Researcher: The target is an archaeal DNA-directed RNA polymerase, possibly just one domain of it: MGELSKTLIEQYFKENSLVKASVDSFNAFIDVELQKIVEENRDIEPTIIPSNVDEFKIRLEKIWVTKPEITEADGSTRAVYPMEARLRRISYAAPMYLEVSAYINGVQRETFKTQIGSVPVMLHSKYCHLSGMKREELIKVGEDPDDPGGYFIINGTERIIVNIEDLASNRFMVEEASTGTSEFVGKIFSESGSYKIPHQF

The starting nanobody, numbered sequentially along its chain, is: EVQLVESGGGVVQPGGSLRLSCAASGSTSNIIRMAWYRQAPGKQRELVALISKSGTTASADSVKGRFTISRVNAKDTVYLQMNSLRPEDTALYYCYMRILSEYGLEAYWGQGTLVTVSS

Modelled complex:
Amino acid sequence: MGELSKTLIEQYFKENSLVKASVDSFNAFIDVELQKIVEENRDIEPTIIPSNVDEFKIRLEKIWVTKPEITEADGSTRAVYPMEARLRRISYAAPMYLEVSAYINGVQRETFKTQIGSVPVMLHSKYCHLSGMKREELIKVGEDPDDPGGYFIINGTERIIVNIEDLASNRFMVEEASTGTSEFVGKIFSESGSYKIPHQF
Amino acid sequence: EVQLVESGGGVVQPGGSLRLSCAASGSTSNIIRMAWYRQAPGKQRELVALISKSGTTASADSVKGRFTISRVNAKDTVYLQMNSLRPEDTALYYCYMRILSEYGLEAYWGQGTLVTVSS
Repeated sequence: MGELSKTLIEQYFKENSLVKASVDSFNAFIDVELQKIVEENRDIEPTIIPSNVDEFKIRLEKIWVTKPEITEADGSTRAVYPMEARLRRISYAAPMYLEVSAYINGVQRETFKTQIGSVPVMLHSKYCHLSGMKREELIKVGEDPDDPGGYFIINGTERIIVNIEDLASNRFMVEEASTGTSEFVGKIFSESGSYKIPHQF
Repeated sequence: EVQLVESGGGVVQPGGSLRLSCAASGSTSNIIRMAWYRQAPGKQRELVALISKSGTTASADSVKGRFTISRVNAKDTVYLQMNSLRPEDTALYYCYMRILSEYGLEAYWGQGTLVTVSS
């Protein structure tokens, strides 16, 4: 087991085409597949409706990811770069946002944005801070300029995920608890082959 | 298990030289990259120089022309020759190696060796 895994990992980094394919797959996951999940599950009718309301619906409007950041103790946010994630033993992850609309009696009442979790960001993907940096810039942020990327940093450890669909269908990557909607989106991803929506909004 | 052991730190006058060394114990021929980082008080850890398995090097602008990184693959050892030392080079210097394992590229850090440049 260990010798075969090591051989596969060595081949992965020797073949620039494999790293590029992984990066392209991750970009497509964020750019296309997440939005498809939202569109496939757009309209949600809760099973519990307030007594003074005839109809109540929730519509999932838009999902997106920004670039990796960390929340400071005062609630403010700043960019986090891969070397800081390694040294602090945290995940190199970006916030994921969902825009949701509430409809009461057929009328749109409220649209709000909420952070539903975080997604690990593949190094040198579109969503990585390192994307597009020149050699000098990479050195300044503590990176090896010849590192092709194509891996994740999870709790400070560099990890290769060879199947990006496993990120969507088998294991959820949300690292921190959020109230409400984070748990909801986690269920969507873990059930992507037979999706279910929680009834207890 | 891999452990990195640094040596060669110390106190030196401005303009002086030091040579840092770092050896990996329990290591194999799969050390992909070796590097030196440094951290001065109150500052973030920064890359000083790195060397790939093939011998290609990169270094921070602040040390170009003064510091030279080299490696001896047969001994799993990396060196940093530091010449024309300045007070701003005072820092804790960390050895860093990326080693290919069954779980991917793993990063290992030494405990650090202190370099003090003062008159």

Modeller: All structures and outcomes here are expectations from structure prediction, and real binding may differ.

Researcher: What does G104D do in the binder's CDR3?

Modeller: It comes out behind the starting design in the prediction. Gly104 only grazes the target's Ile9, and with aspartate there is no reliable pose. The loop may need glycine's flexibility or tolerate an acid poorly here.

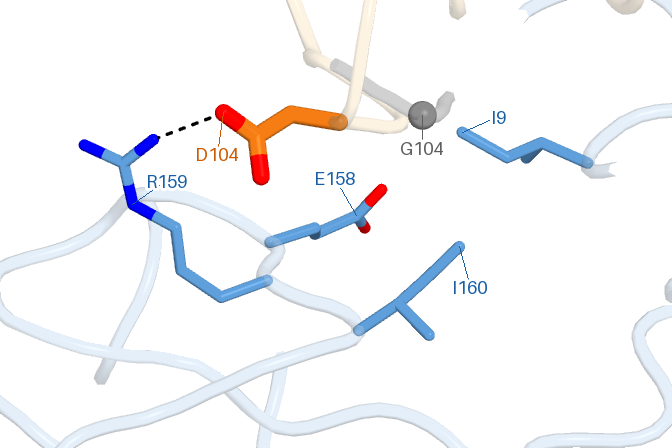
G104D near target Ile9, Glu158, Arg159 and Ile160, with the old side chain gray, the new one orange and target residues blue. These views use one predicted model apiece and draw its polar contacts as dashes; the description keeps to bonds found in a majority of the models.

Researcher: And S59R in CDR2?

Modeller: Predicted binding is about the same, so the starting design remains the current lead. Ser59 only brushes the target's Ile139. The arginine variant's placement is uncertain, so no new contact can be claimed.

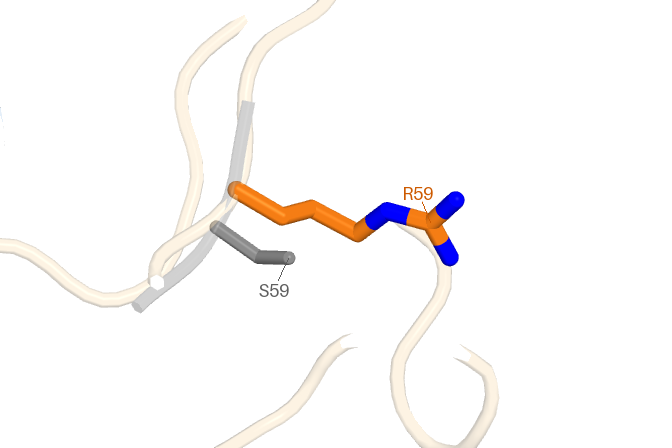
S59R, with no target residue close enough to draw.

Researcher: What about N30Q/G104E, in CDR1 and CDR3?

Modeller: The pair is predicted to bind more weakly. Asn30 and Gly104 lightly touch the target's Glu10 and Ile9 respectively, and the variant has no dependable pose. An acid at 104 again accompanies a loss, though N30Q could contribute.

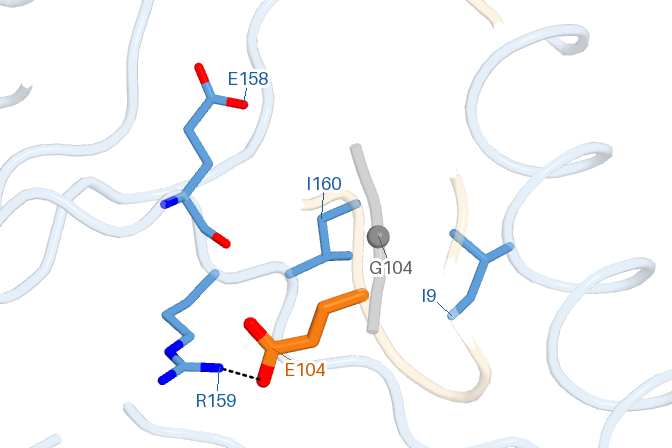
G104E with target Ile9, Glu158, Arg159 and Ile160.

Researcher: How does L50R/S101Q fare, in CDR2 and CDR3?

Modeller: It falls behind in the prediction. Leu50 rests against the target's Asp144, while Ser101 barely reaches the target's Lys6. Arginine might seem a natural partner for aspartate, but no trustworthy pose emerges. Losing leucine's fit may matter, though the two mutations can't be separated.

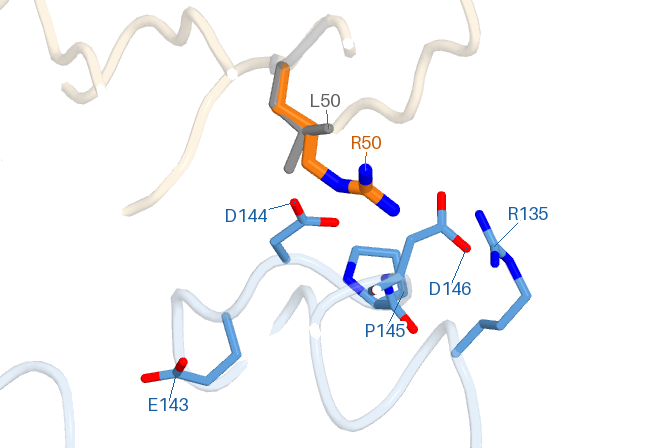
L50R, laid onto the earlier design's pose, with target Arg135 and Glu143 to Asp146.

Researcher: What happens with T28I in CDR1?

Modeller: This variant is predicted to bind more tightly and becomes the current lead. Neither threonine nor isoleucine makes steady target contact here. Elsewhere, the binder's Leu105 gains packing against the target's Tyr151 and Glu158, so the effect may be indirect, perhaps through how the loops settle.

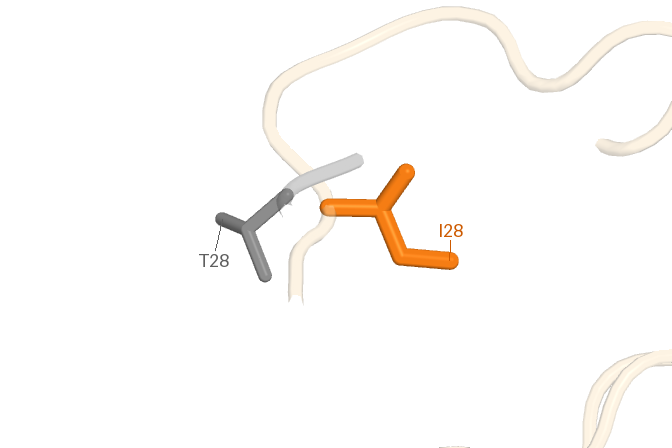
T28I, with the old binder laid onto the new pose and no target residue close enough to draw.

Researcher: With Ile28 in place, what does L105R do in CDR3?

Modeller: The prediction puts it far behind the current lead. Leu105 lies against the target's Phe13, Tyr151 and Glu158, and the arginine variant can't be placed reliably. In this design, losing leucine's packing apparently goes uncompensated.

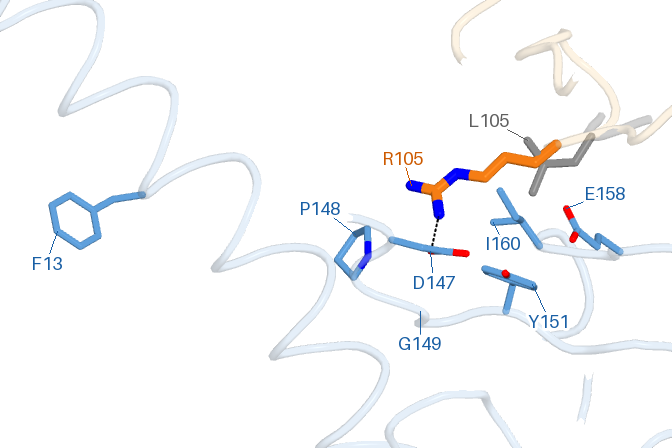
L105R with target residues including Phe13, Asp147, Tyr151, Glu158 and Ile160.

Researcher: And R33N/R98N, in CDR1 and CDR3?

Modeller: Much weaker binding is predicted. Arg33 forms a salt bridge with the target's Asp144. Arg98 forms salt bridges with the target's Asp147 and Glu158, and packs against and hydrogen-bonds to Tyr151. Short, neutral asparagines cannot supply those charge pairs, and the pose becomes uncertain. This variant alone doesn't show which arginine matters.

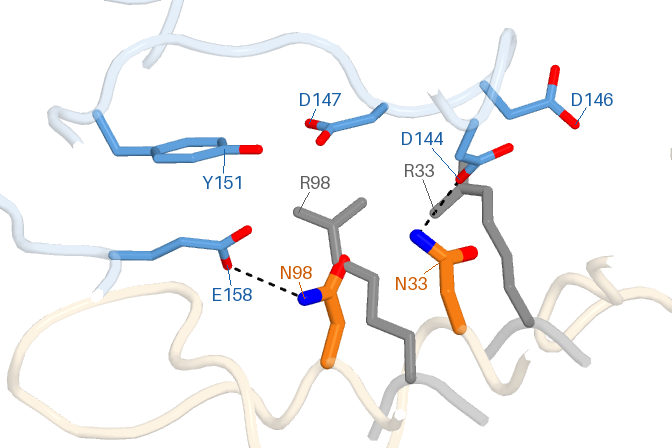
R33N/R98N with target Asp144, Asp146, Asp147, Tyr151 and Glu158.

Researcher: What about R33S/S52N, in CDR1 and CDR2?

Modeller: It comes out far ahead in the prediction and takes over as the current lead, keeping Ile28. Ser33 barely touches the target's Asp144, so that salt bridge is gone. Asn52 hydrogen-bonds to the target's Asp146, whereas Ser52 had no steady contact. The longer amide plausibly reaches this acidic loop better, although neither mutation can take the credit alone. Arg33 is dispensable in this combination.

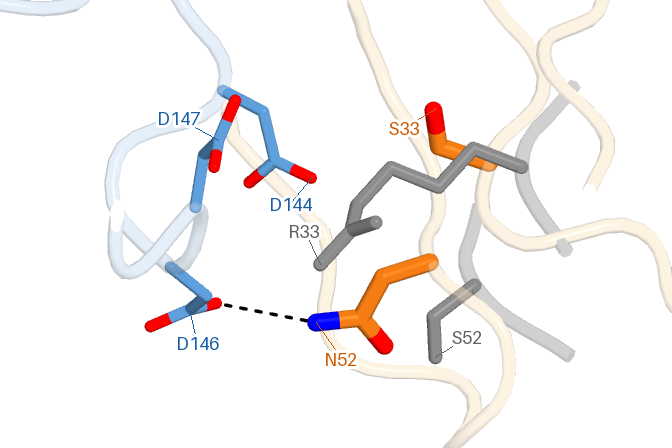
R33S/S52N with target Asp144, Asp146 and Asp147.

Researcher: Does K53R, next door in CDR2, change anything?

Modeller: It is level with the current lead in the prediction and isn't kept. Both side chains are positive, and neither holds a steady contact with the target.

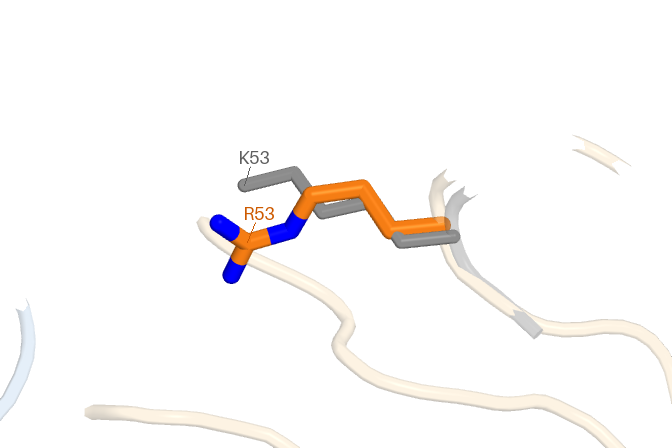
K53R, with no target residue near enough to show.

Researcher: How about E102D in CDR3?

Modeller: Predicted binding hardly moves, and the current lead stays. Glu102 packs against the target's Gly2, while the shorter aspartate only skims Met1, Gly2 and Lys6. The binder's Leu100 picks up packing on the target's Lys6, possibly offsetting the looser contact.

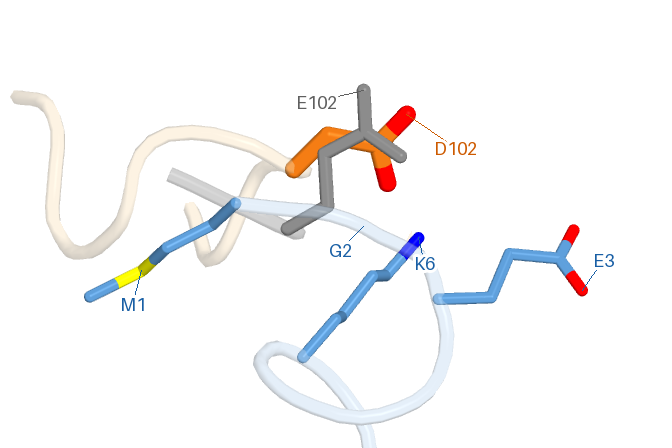
E102D with target Met1, Gly2, Glu3 and Lys6.

Researcher: And L50M in CDR2?

Modeller: It is predicted to bind much more weakly. Methionine sits against the target's Asp144 just as leucine does, so the contacts don't explain the drop. Leucine's branched, less flexible shape may matter, which would also fit the variant carrying L50R.

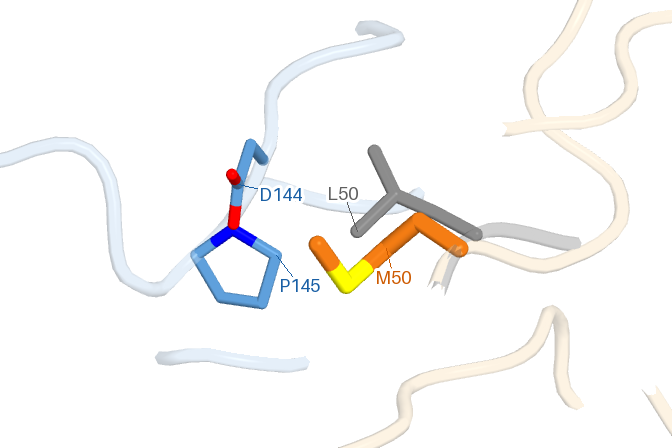
L50M with target Asp144 and Pro145.

Researcher: What does R98A do in CDR3?

Modeller: This variant lands far behind in the prediction. Alanine cannot make the salt bridges to the target's Asp147 and Glu158 or the hydrogen bond to Tyr151, and no reliable pose remains. This single mutation suggests that Arg98 is an anchor, despite the like charge of the target's Arg86 nearby.

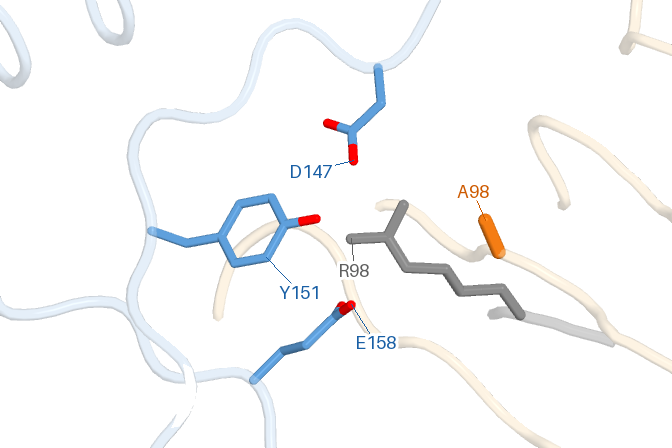
R98A with target Asp147, Tyr151 and Glu158.

Researcher: What about L105F?

Modeller: The prediction is essentially unchanged, so it isn't carried forward. Leu105 now touches the target's Phe13, Tyr151, Glu158 and Ile160. Phenylalanine keeps all but Ile160, and the binder's Asn30 loses a hydrogen bond to the target's Glu10. The ring seems to fit without adding anything.

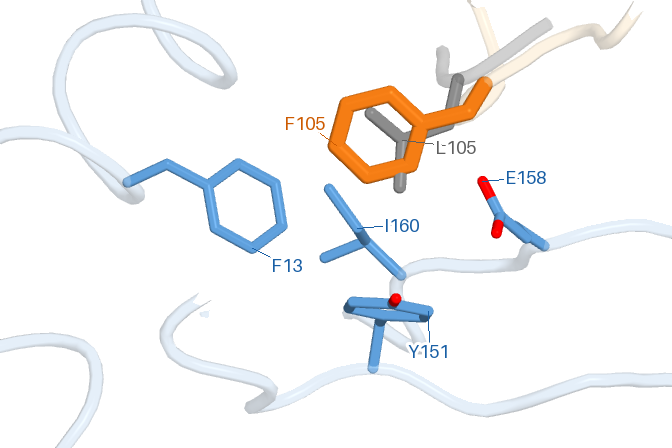
L105F with target Phe13, Tyr151, Glu158 and Ile160.

Researcher: How does N52T fare in CDR2?

Modeller: Predicted binding is far weaker. Asn52 hydrogen-bonds to the target's Asp146, and the threonine variant has no settled pose. Threonine can also donate a hydrogen bond but, like the original serine, may be too short to make this one.

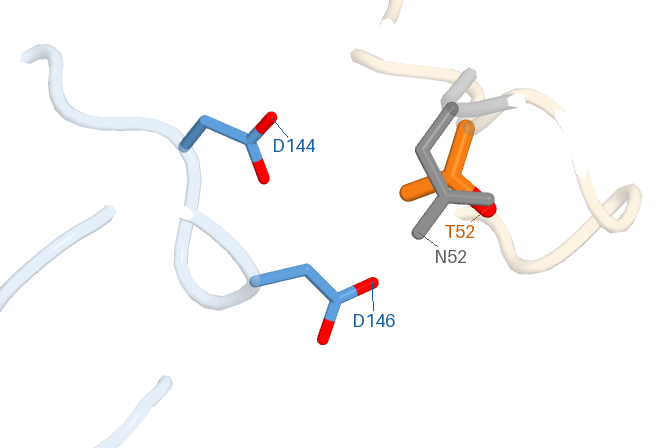
N52T with target Asp144 and Asp146.

Researcher: And R98T/L105H, both in CDR3?

Modeller: Together they come out far behind in the prediction. They replace Arg98, with its salt bridges and hydrogen bond, and Leu105, with its packing around the target's Tyr151, leaving the pose uncertain. Given R98A, losing the arginine could be enough, so histidine's own effect is unknown.

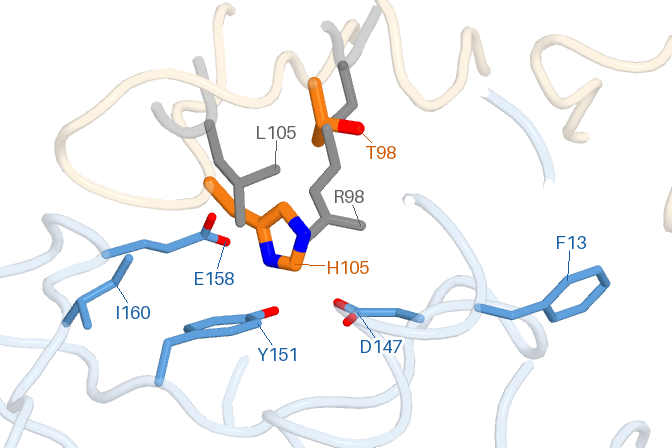
R98T/L105H with target Phe13, Asp147, Tyr151, Glu158 and Ile160.

Researcher: What does L105R do now that Ser33 and Asn52 are present?

Modeller: Here it is predicted to bind more tightly and becomes the current lead. Arg105 gives up the target's Phe13 but keeps packing on Tyr151, Glu158 and Ile160, and adds a salt bridge to Glu158. Its long stem can pack while its charged tip pairs with the acid.

Elsewhere, the binder's Thr57 gains a backbone hydrogen bond to the target's Arg135, and the binder's Tyr96 packs on Met83. The binder's Asn30 loses its bond to the target's Glu10, and Leu100 leaves Ile9 and Glu10.

The same mutation was far behind in the prediction before R33S/S52N. That pair may position the binder so that arginine fits, though the contacts don't establish how.

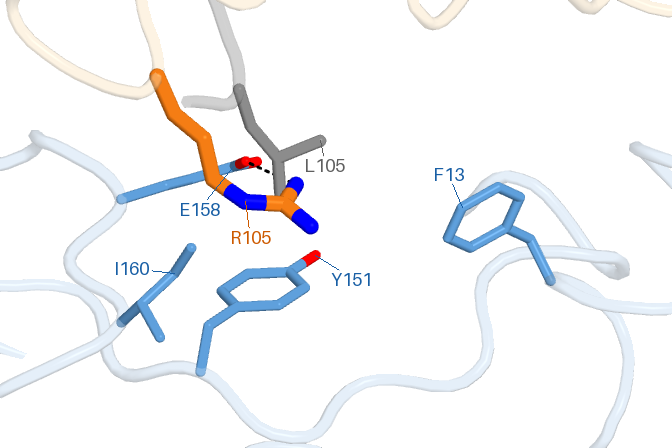
L105R with target Phe13, Tyr151, Glu158 and Ile160.

Researcher: Which design is best overall?

Modeller: The one carrying T28I/R33S/S52N/L105R, which comes out far ahead of the start in the prediction, with a confidently modelled interface: EVQLVESGGGVVQPGGSLRLSCAASGSISNIISMAWYRQAPGKQRELVALINKSGTTASADSVKGRFTISRVNAKDTVYLQMNSLRPEDTALYYCYMRILSEYGREAYWGQGTLVTVSS

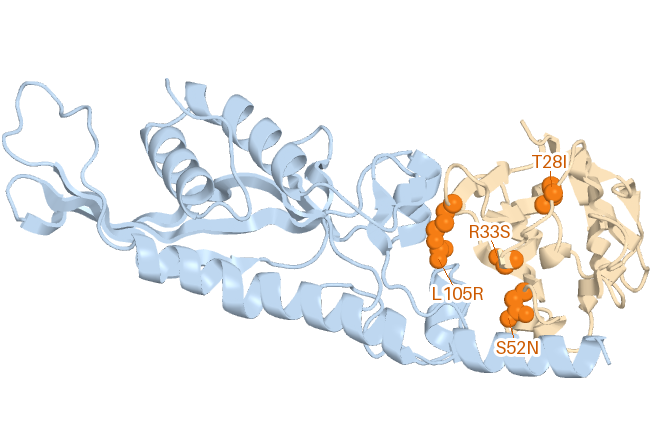
The final complex, with the target pale blue, the binder pale orange and side chains that differ from the start as orange spheres.

Researcher: So what does this target want from a binder?

Modeller: The predictions favor positive charge placed precisely at the target's Asp147 and Glu158, beside Tyr151. The binder's Arg98 appears to be the anchor. Position 105 accepts leucine or phenylalanine, and arginine is favored only alongside Ser33 and Asn52.

Along the target's acidic loop, they favor leucine at binder position 50 and asparagine at 52, although Asn52's bond to Asp146 isn't among the final model's contacts. Isoleucine at 28 seems to help indirectly.

Further packing comes from binder positions that no variant changes. Tyr37 and Tyr96 meet the target's Met83, Arg45 and Trp109 meet Leu87, and Leu47 and Ala58 meet Ile139. Tyr37 also hydrogen-bonds to the backbone of the target's Gly142.

The predictions argue against removing Arg98, putting methionine at 50 or threonine at 52, and replacing Gly104 with an acid. They also caution against counting every salt bridge as essential, or assuming that a mutation behaves the same way once other positions change.